Side-chain replacements in a minibinder against a GNAT acetyltransferase domain

A methionine, flexible and oily, sits on a helix at the binding site of this target, an acetyltransferase (GNAT) domain-containing protein from Chryseobacterium. Strand residues and charged side chains lie nearby, facing two helices of a 64-residue minibinder. All structures and binding changes described here were predicted by computation, and none was confirmed by measurement.

Target sequence: MDFSLLHIRKATENDLDFLLDLRVKTMNEHLINSGLLIDKDAHLQRILYKFEDAHILIYKETTIGLLKIQHRKTEIEIIQLQILPAFQGNGLGKYILNMIIEEASLTKTPITLSVLKINPALKLYVRTGFKIVEENEHSFIMKF

Starting binder: SKEEKRKRLEAEAKETIEILKKLRAKLEEAKKKGPKFQVDIWEHTIIIQQEFLAEIRQQLKELN

Modelled complex:
Amino acid sequence: MDFSLLHIRKATENDLDFLLDLRVKTMNEHLINSGLLIDKDAHLQRILYKFEDAHILIYKETTIGLLKIQHRKTEIEIIQLQILPAFQGNGLGKYILNMIIEEASLTKTPITLSVLKINPALKLYVRTGFKIVEENEHSFIMKF
Amino acid sequence: SKEEKRKRLEAEAKETIEILKKLRAKLEEAKKKGPKFQVDIWEHTIIIQQEFLAEIRQQLKELN
């Protein structure tokens, strides 16, 4: 996978159908196994939560994922990082995380995120160097 | 206190200016070496830090 062909843009309302499809493909099994709501309205509420921080990941003109990331003076929060299954397993998630880690280093801020305990992304975050700092009913809170 | 808040804001502004200097150097380096995603990240980060600095300066004006 040639990461030089990756780029990012702000999400708009025209991306909502893509984002619903993305959540179904990446989150439904995890949400069901955690006993959380999986209907369309629940997905839409999560998509619209802090939508101003949502960015579309694009590879070779194809929309492939979502990075929802909020920058505060005291921390960078990764709210959502979702990549279509067809584009997983190629090091793309780690590449994106390493760029955010470099940004955090230059701005002297930690990175925080929340991930469902059963989400396979947990292994990606651990391999990248994130540490579990708190545990909730369904999720780990992680920090770099 | 008003004086403690002003001192904190002035320190935050100074730190943000130092961060911006480092980011601009990184951006110039990335423009020469690529890739575009890296340039996009640094341009985005600079805009955010500029917004933080503007907010700090506005709060300092409101204290005076």

Each step altered the binder and was compared with the best design so far. Replacements were carried forward only where noted.

1. F52K replaced a second-helix phenylalanine that lay against target Arg72 and Lys73. The interaction was predicted to be undisturbed. The lysine found no lasting partner and binder Glu12 lost its salt bridge to target Lys73, while binder Gln49 reached target Thr107. The ring seemed dispensable here.

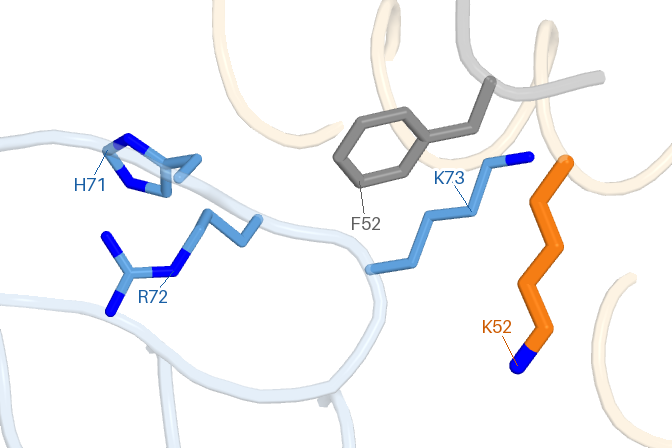
F52K near target His71, Arg72 and Lys73, with the old side chain gray, the new one orange and target residues blue. The close-ups each come from a single predicted structure, whose polar contacts are dashed; the text follows the consensus of the predictions, so the two can differ.

2. E12S removed the first-helix glutamate that paired with target Lys73. The modelled interface was plausibly as stable as before. Serine only grazed the lysine, so the salt bridge probably contributed little, as is common where water competes for charges.

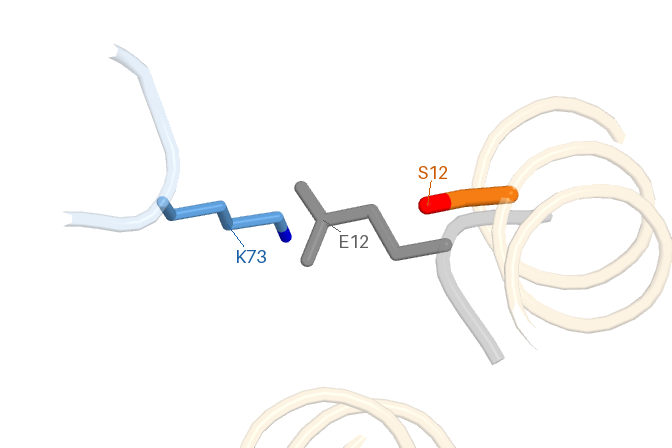
E12S beside target Lys73.

3. I19R put arginine in the first helix, where isoleucine rested on target Thr107. The variant was dropped, with weaker predicted binding. It could not be placed reliably on the target, perhaps because a long, charged side chain suited this spot less than a compact hydrocarbon.

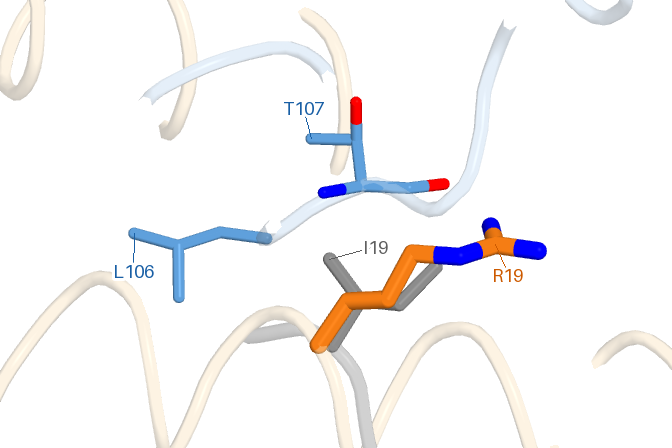
I19R with target Leu106 and Thr107.

4. I48T changed a second-helix isoleucine touching target His71. The computed interaction was unaffected. Threonine still met the histidine, suggesting that a smaller, more polar branched residue sufficed.

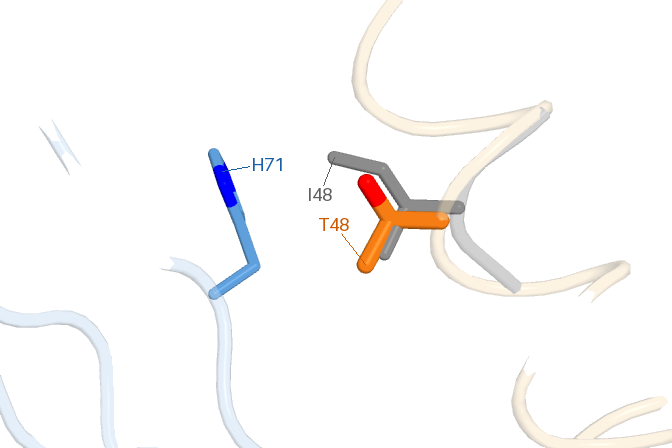
I48T against target His71.

5. F37Q replaced the ring near the start of the second helix, which contacted target Leu6, His7, Ile8, Ile96 and Met99. The predicted interface was much less stable, and no trustworthy arrangement emerged. A polar amide was probably a poor substitute in this largely hydrophobic patch between strand and helix.

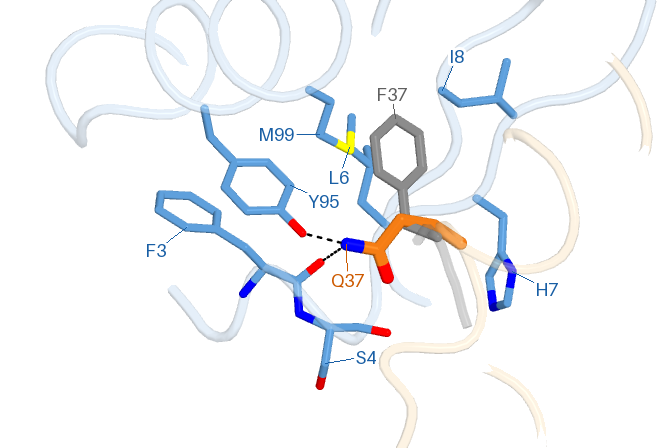
F37Q among target Phe3, Ser4, Leu6, His7, Ile8, Tyr95 and Met99.

6. I19P exchanged the isoleucine on target Thr107 for proline. Predicted binding fell, and the variant was dropped. Its placement was uncertain, as with arginine. Both may have lacked isoleucine's fit, and proline, having no backbone amide hydrogen, could also have strained the helix.

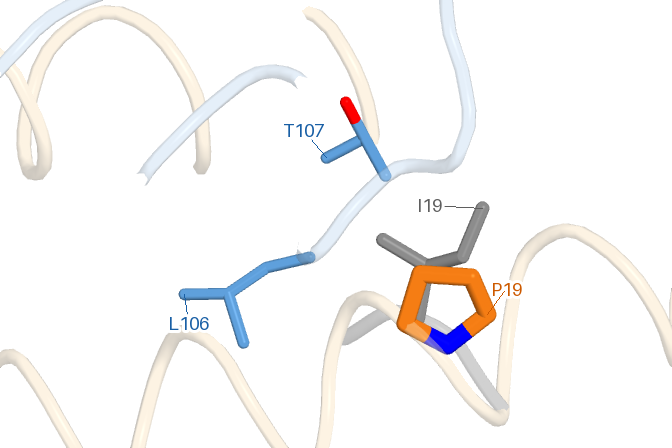
I19P with target Leu106 and Thr107.

7. H44E and F52V came together in the second helix, where His44 had brushed target His55 and His71, and Phe52 had covered target Arg72 and Lys73. The modelled interaction was undermined. Glu44 met target His71, Val52 retained only target Lys73, and that lysine traded binder Glu12 for binder Glu55. Step 1's tolerance at position 52 cast some suspicion on H44E, but neither replacement was isolated.

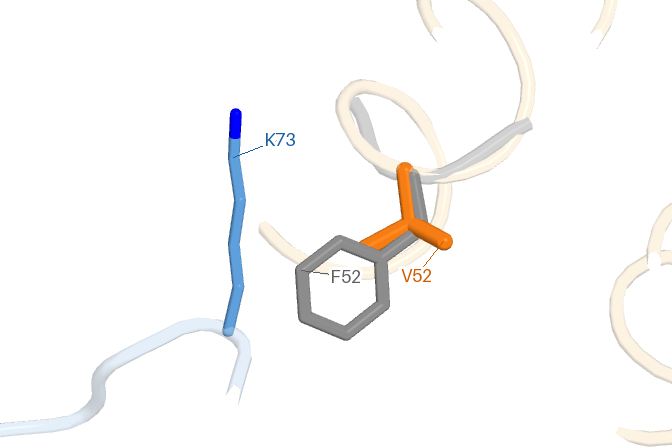
F52V near target Lys73, with the old binder laid onto the new pose.

8. T45S took a methyl group from a second-helix threonine that touched and hydrogen-bonded to target Glu103. The predicted interface became far more stable, and T45S was kept. Serine preserved both interactions, while binder Trp42 gained contact with target Met99. Less bulk may have let the helix settle better, although the contacts hardly explained so large a gain.

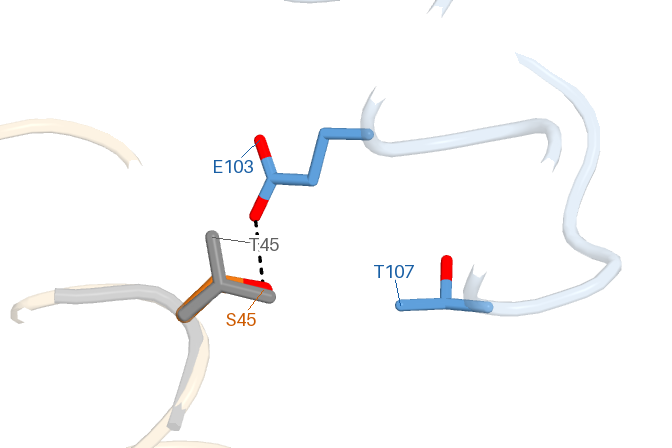
T45S with target Glu103 and Thr107.

9. K36G and D40E altered the binder's loop and second helix. Lys36 had leaned on target His7, and Asp40 had touched target Ile8 and hydrogen-bonded to its backbone. The pair was a keeper, with better predicted binding. Glu40 held the backbone bond and added one to target His7, Gly36 made little contact, and binder Ile41 reached target Met99. Binder Pro35 and Phe37 left target Ser4 and His7, respectively. Either glutamate's reach or glycine's flexibility could have helped.

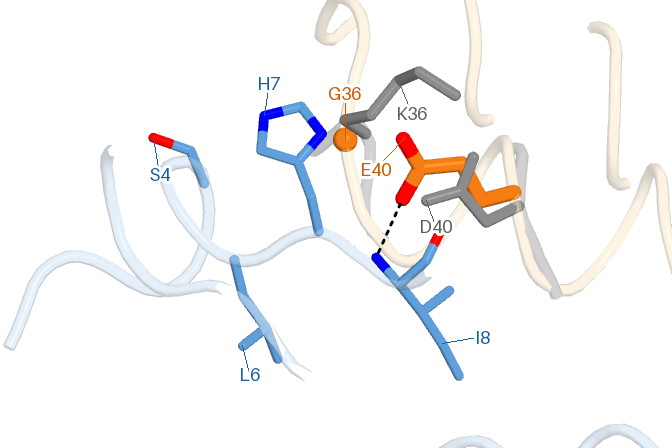
K36G and D40E along target Ser4, Leu6, His7 and Ile8.

10. Q38W and E40Y introduced aromatic rings into the second helix. Gln38 had hydrogen-bonded to target Tyr95 and touched target Met99, while Glu40 had bonded to target His7 and the Ile8 backbone. The computed interaction was severely undermined. Trp38 retained glutamine's partners, but Tyr40 gave up glutamate's bonds for one to target His55. Binder Phe37 also lost its backbone hydrogen bond with target Leu6. A loosened hold on the strand was a likely cause, though either ring could have been responsible.

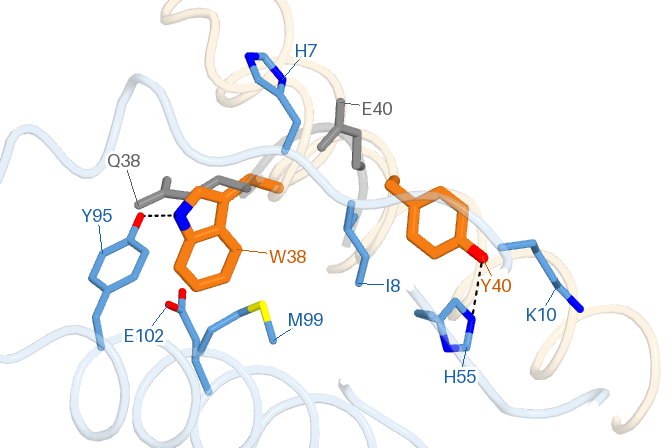
Q38W and E40Y near target His7, Ile8, His55, Tyr95 and Met99.

11. I41F enlarged a second-helix residue resting on target Met99. The modelled interface was more stable, and I41F was kept. The ring spread across target Met99, Ile100 and Glu103, probably burying more of that helix. Surrounding contacts shifted too: binder Phe37 regained target His7 but left Ile96, and binder Glu15 lost a salt bridge to target Lys108.

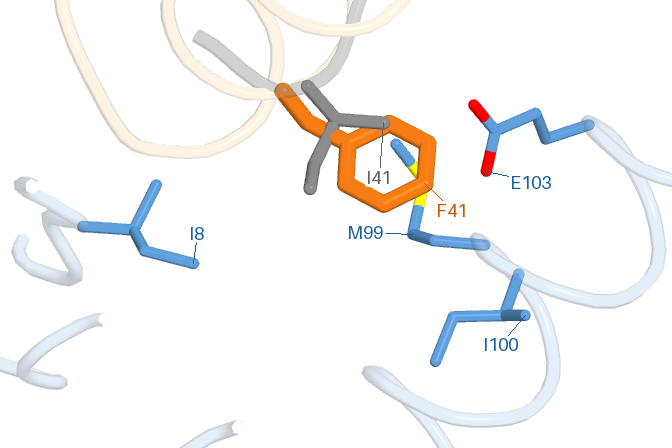
I41F among target Ile8, Met99, Ile100 and Glu103.

12. F37E placed an acid where phenylalanine touched target Leu6, His7, Ile8, Tyr95 and Met99 and shared a backbone hydrogen bond with Leu6. The variant was dropped, being expected to bind worse. Glutamate made no persistent contact, and binder Glu40 lost the target Ile8 backbone. As with glutamine, a polar group apparently could not replace the hydrophobic ring.

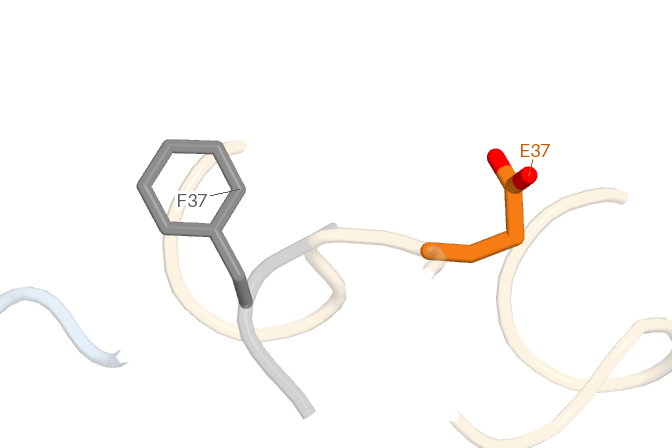
F37E, with the old binder laid onto the new pose.

13. E15Q neutralized a first-helix glutamate that now only skimmed target Lys108. The predicted interaction was undisturbed. Glutamine had no regular partner, and binder Lys22 came near the like-charged target Lys108 without evident cost.

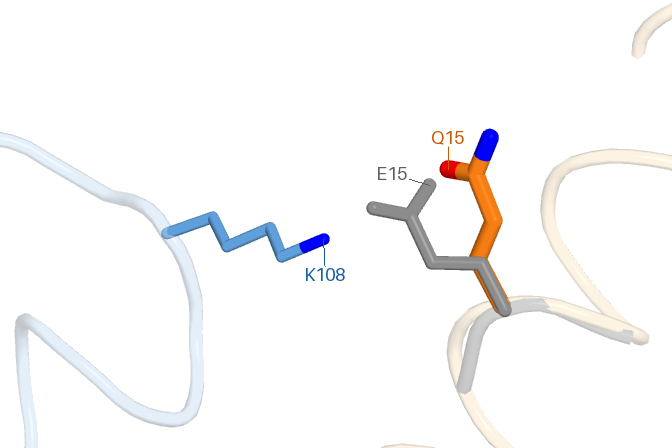
E15Q near target Lys108.

14. Q38I replaced the glutamine that bonded to target Tyr95 and touched Met99. The computed interface was about as stable as before. Isoleucine nestled against both without a hydrogen bond, suggesting that nonpolar contact served equally well.

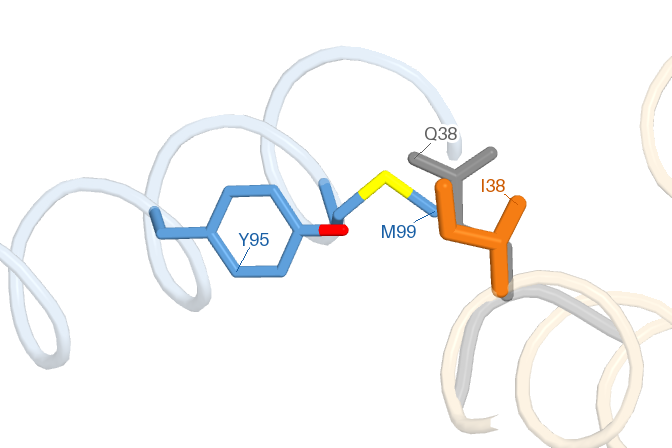
Q38I against target Tyr95 and Met99.

15. E40H and S45R changed the glutamate bonded to target His7 and the Ile8 backbone, and the serine bonded to target Glu103. Predicted binding weakened, and the pair was dropped. Arg45 formed a salt bridge with target Glu103 and a hydrogen bond to His71, but His40 scarcely reached target Ile8. Lost strand bonds, crowding by arginine, or both may have outweighed the new charge pair.

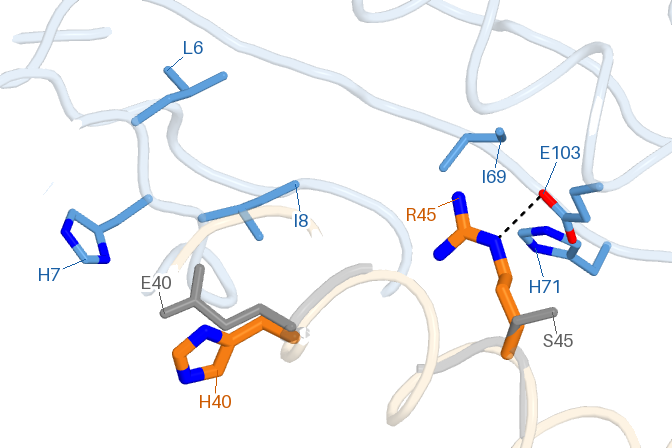
E40H and S45R near target His7, Ile8, His71 and Glu103.

16. E15D shortened the glutamate at the fringe of target Lys108. The modelled interaction was unchanged. Aspartate held no stable contact, which, together with step 13, suggested that this position mattered little.

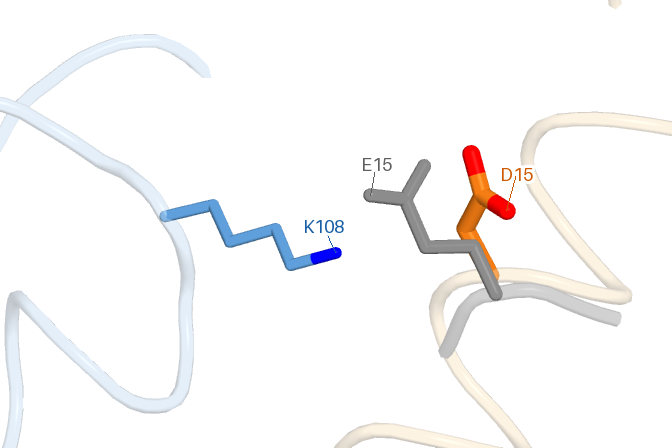
E15D near target Lys108.

17. F41G and F52K removed the rings lying on target Met99, Ile100 and Glu103 and on target His71, Arg72 and Lys73, respectively. The predicted interface was far less stable. Gly41 made only glancing contact and Lys52 none that lasted; the binder shifted, and its Phe37 left target Leu6. Since F52K alone had been tolerated in an earlier design, glycine was the likelier cause, leaving a gap and perhaps weakening the helix.

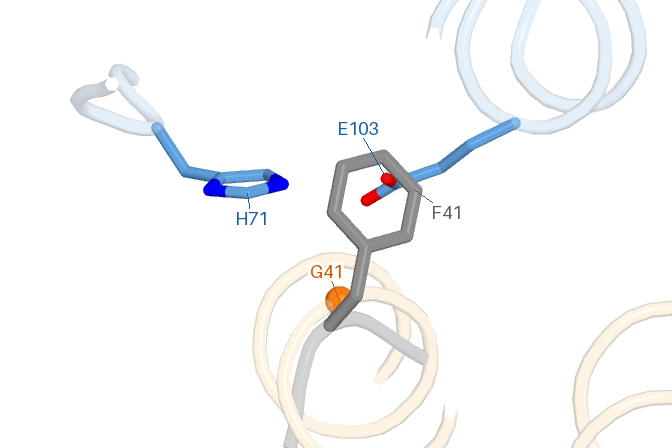
F41G near target His71 and Glu103, with the old binder laid onto the new pose.

18. E40D and E55D shortened two second-helix acids. Glu40 had bonded to target His7 and the Ile8 backbone, and Glu55 had grazed target Lys73. The prediction was no gain, no loss. Asp40 kept the backbone bond but not the one to His7, Asp55 had no firm partner, and binder His44 bonded to target His55. Glutamate's extra reach therefore seemed inessential here.

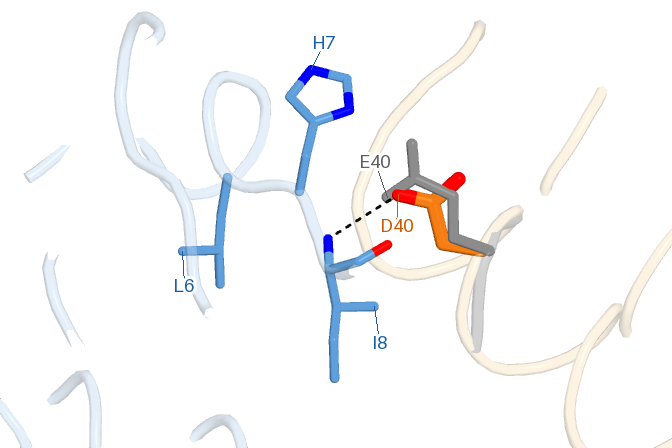
E40D beside target Leu6, His7 and Ile8.

The best design overall came from step 11 and carried K36G, D40E, I41F and T45S. It was predicted to bind far better than the start, with a confidently modelled interface.

Final binder: SKEEKRKRLEAEAKETIEILKKLRAKLEEAKKKGPGFQVEFWEHSIIIQQEFLAEIRQQLKELN

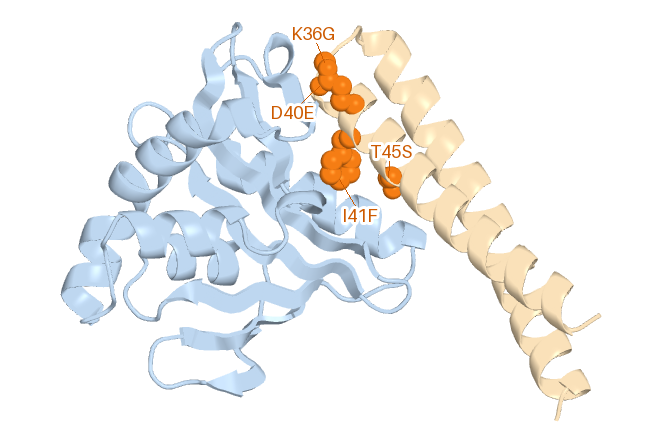
The final complex, with the target pale blue, the binder pale orange and side chains differing from the start as orange spheres.

The predictions favored hydrophobic rings around target Met99: binder Phe37 reaching to the Leu6–Ile8 strand, and binder Phe41 extending over Ile100 and Glu103. They also favored a small hydroxyl side chain at binder position 45 facing target Glu103, isoleucine at 19 against target Thr107, and an acid at 40 bonding to the target Ile8 backbone. Binder Trp42, Leu23 and Lys26 lined the target helix around Glu102 and Leu106 but were never varied. Binder positions 12, 15, 38, 48 and 52 each tolerated a change, and salt bridges to target Lys73 and Lys108 seemed to offer little.

The predictions argued against polar residues at binder position 37 and arginine or proline at 19. Less certainly, because they were tried only in pairs, they disfavored glycine at 41, rings at 40, arginine at 45 and glutamate at 44.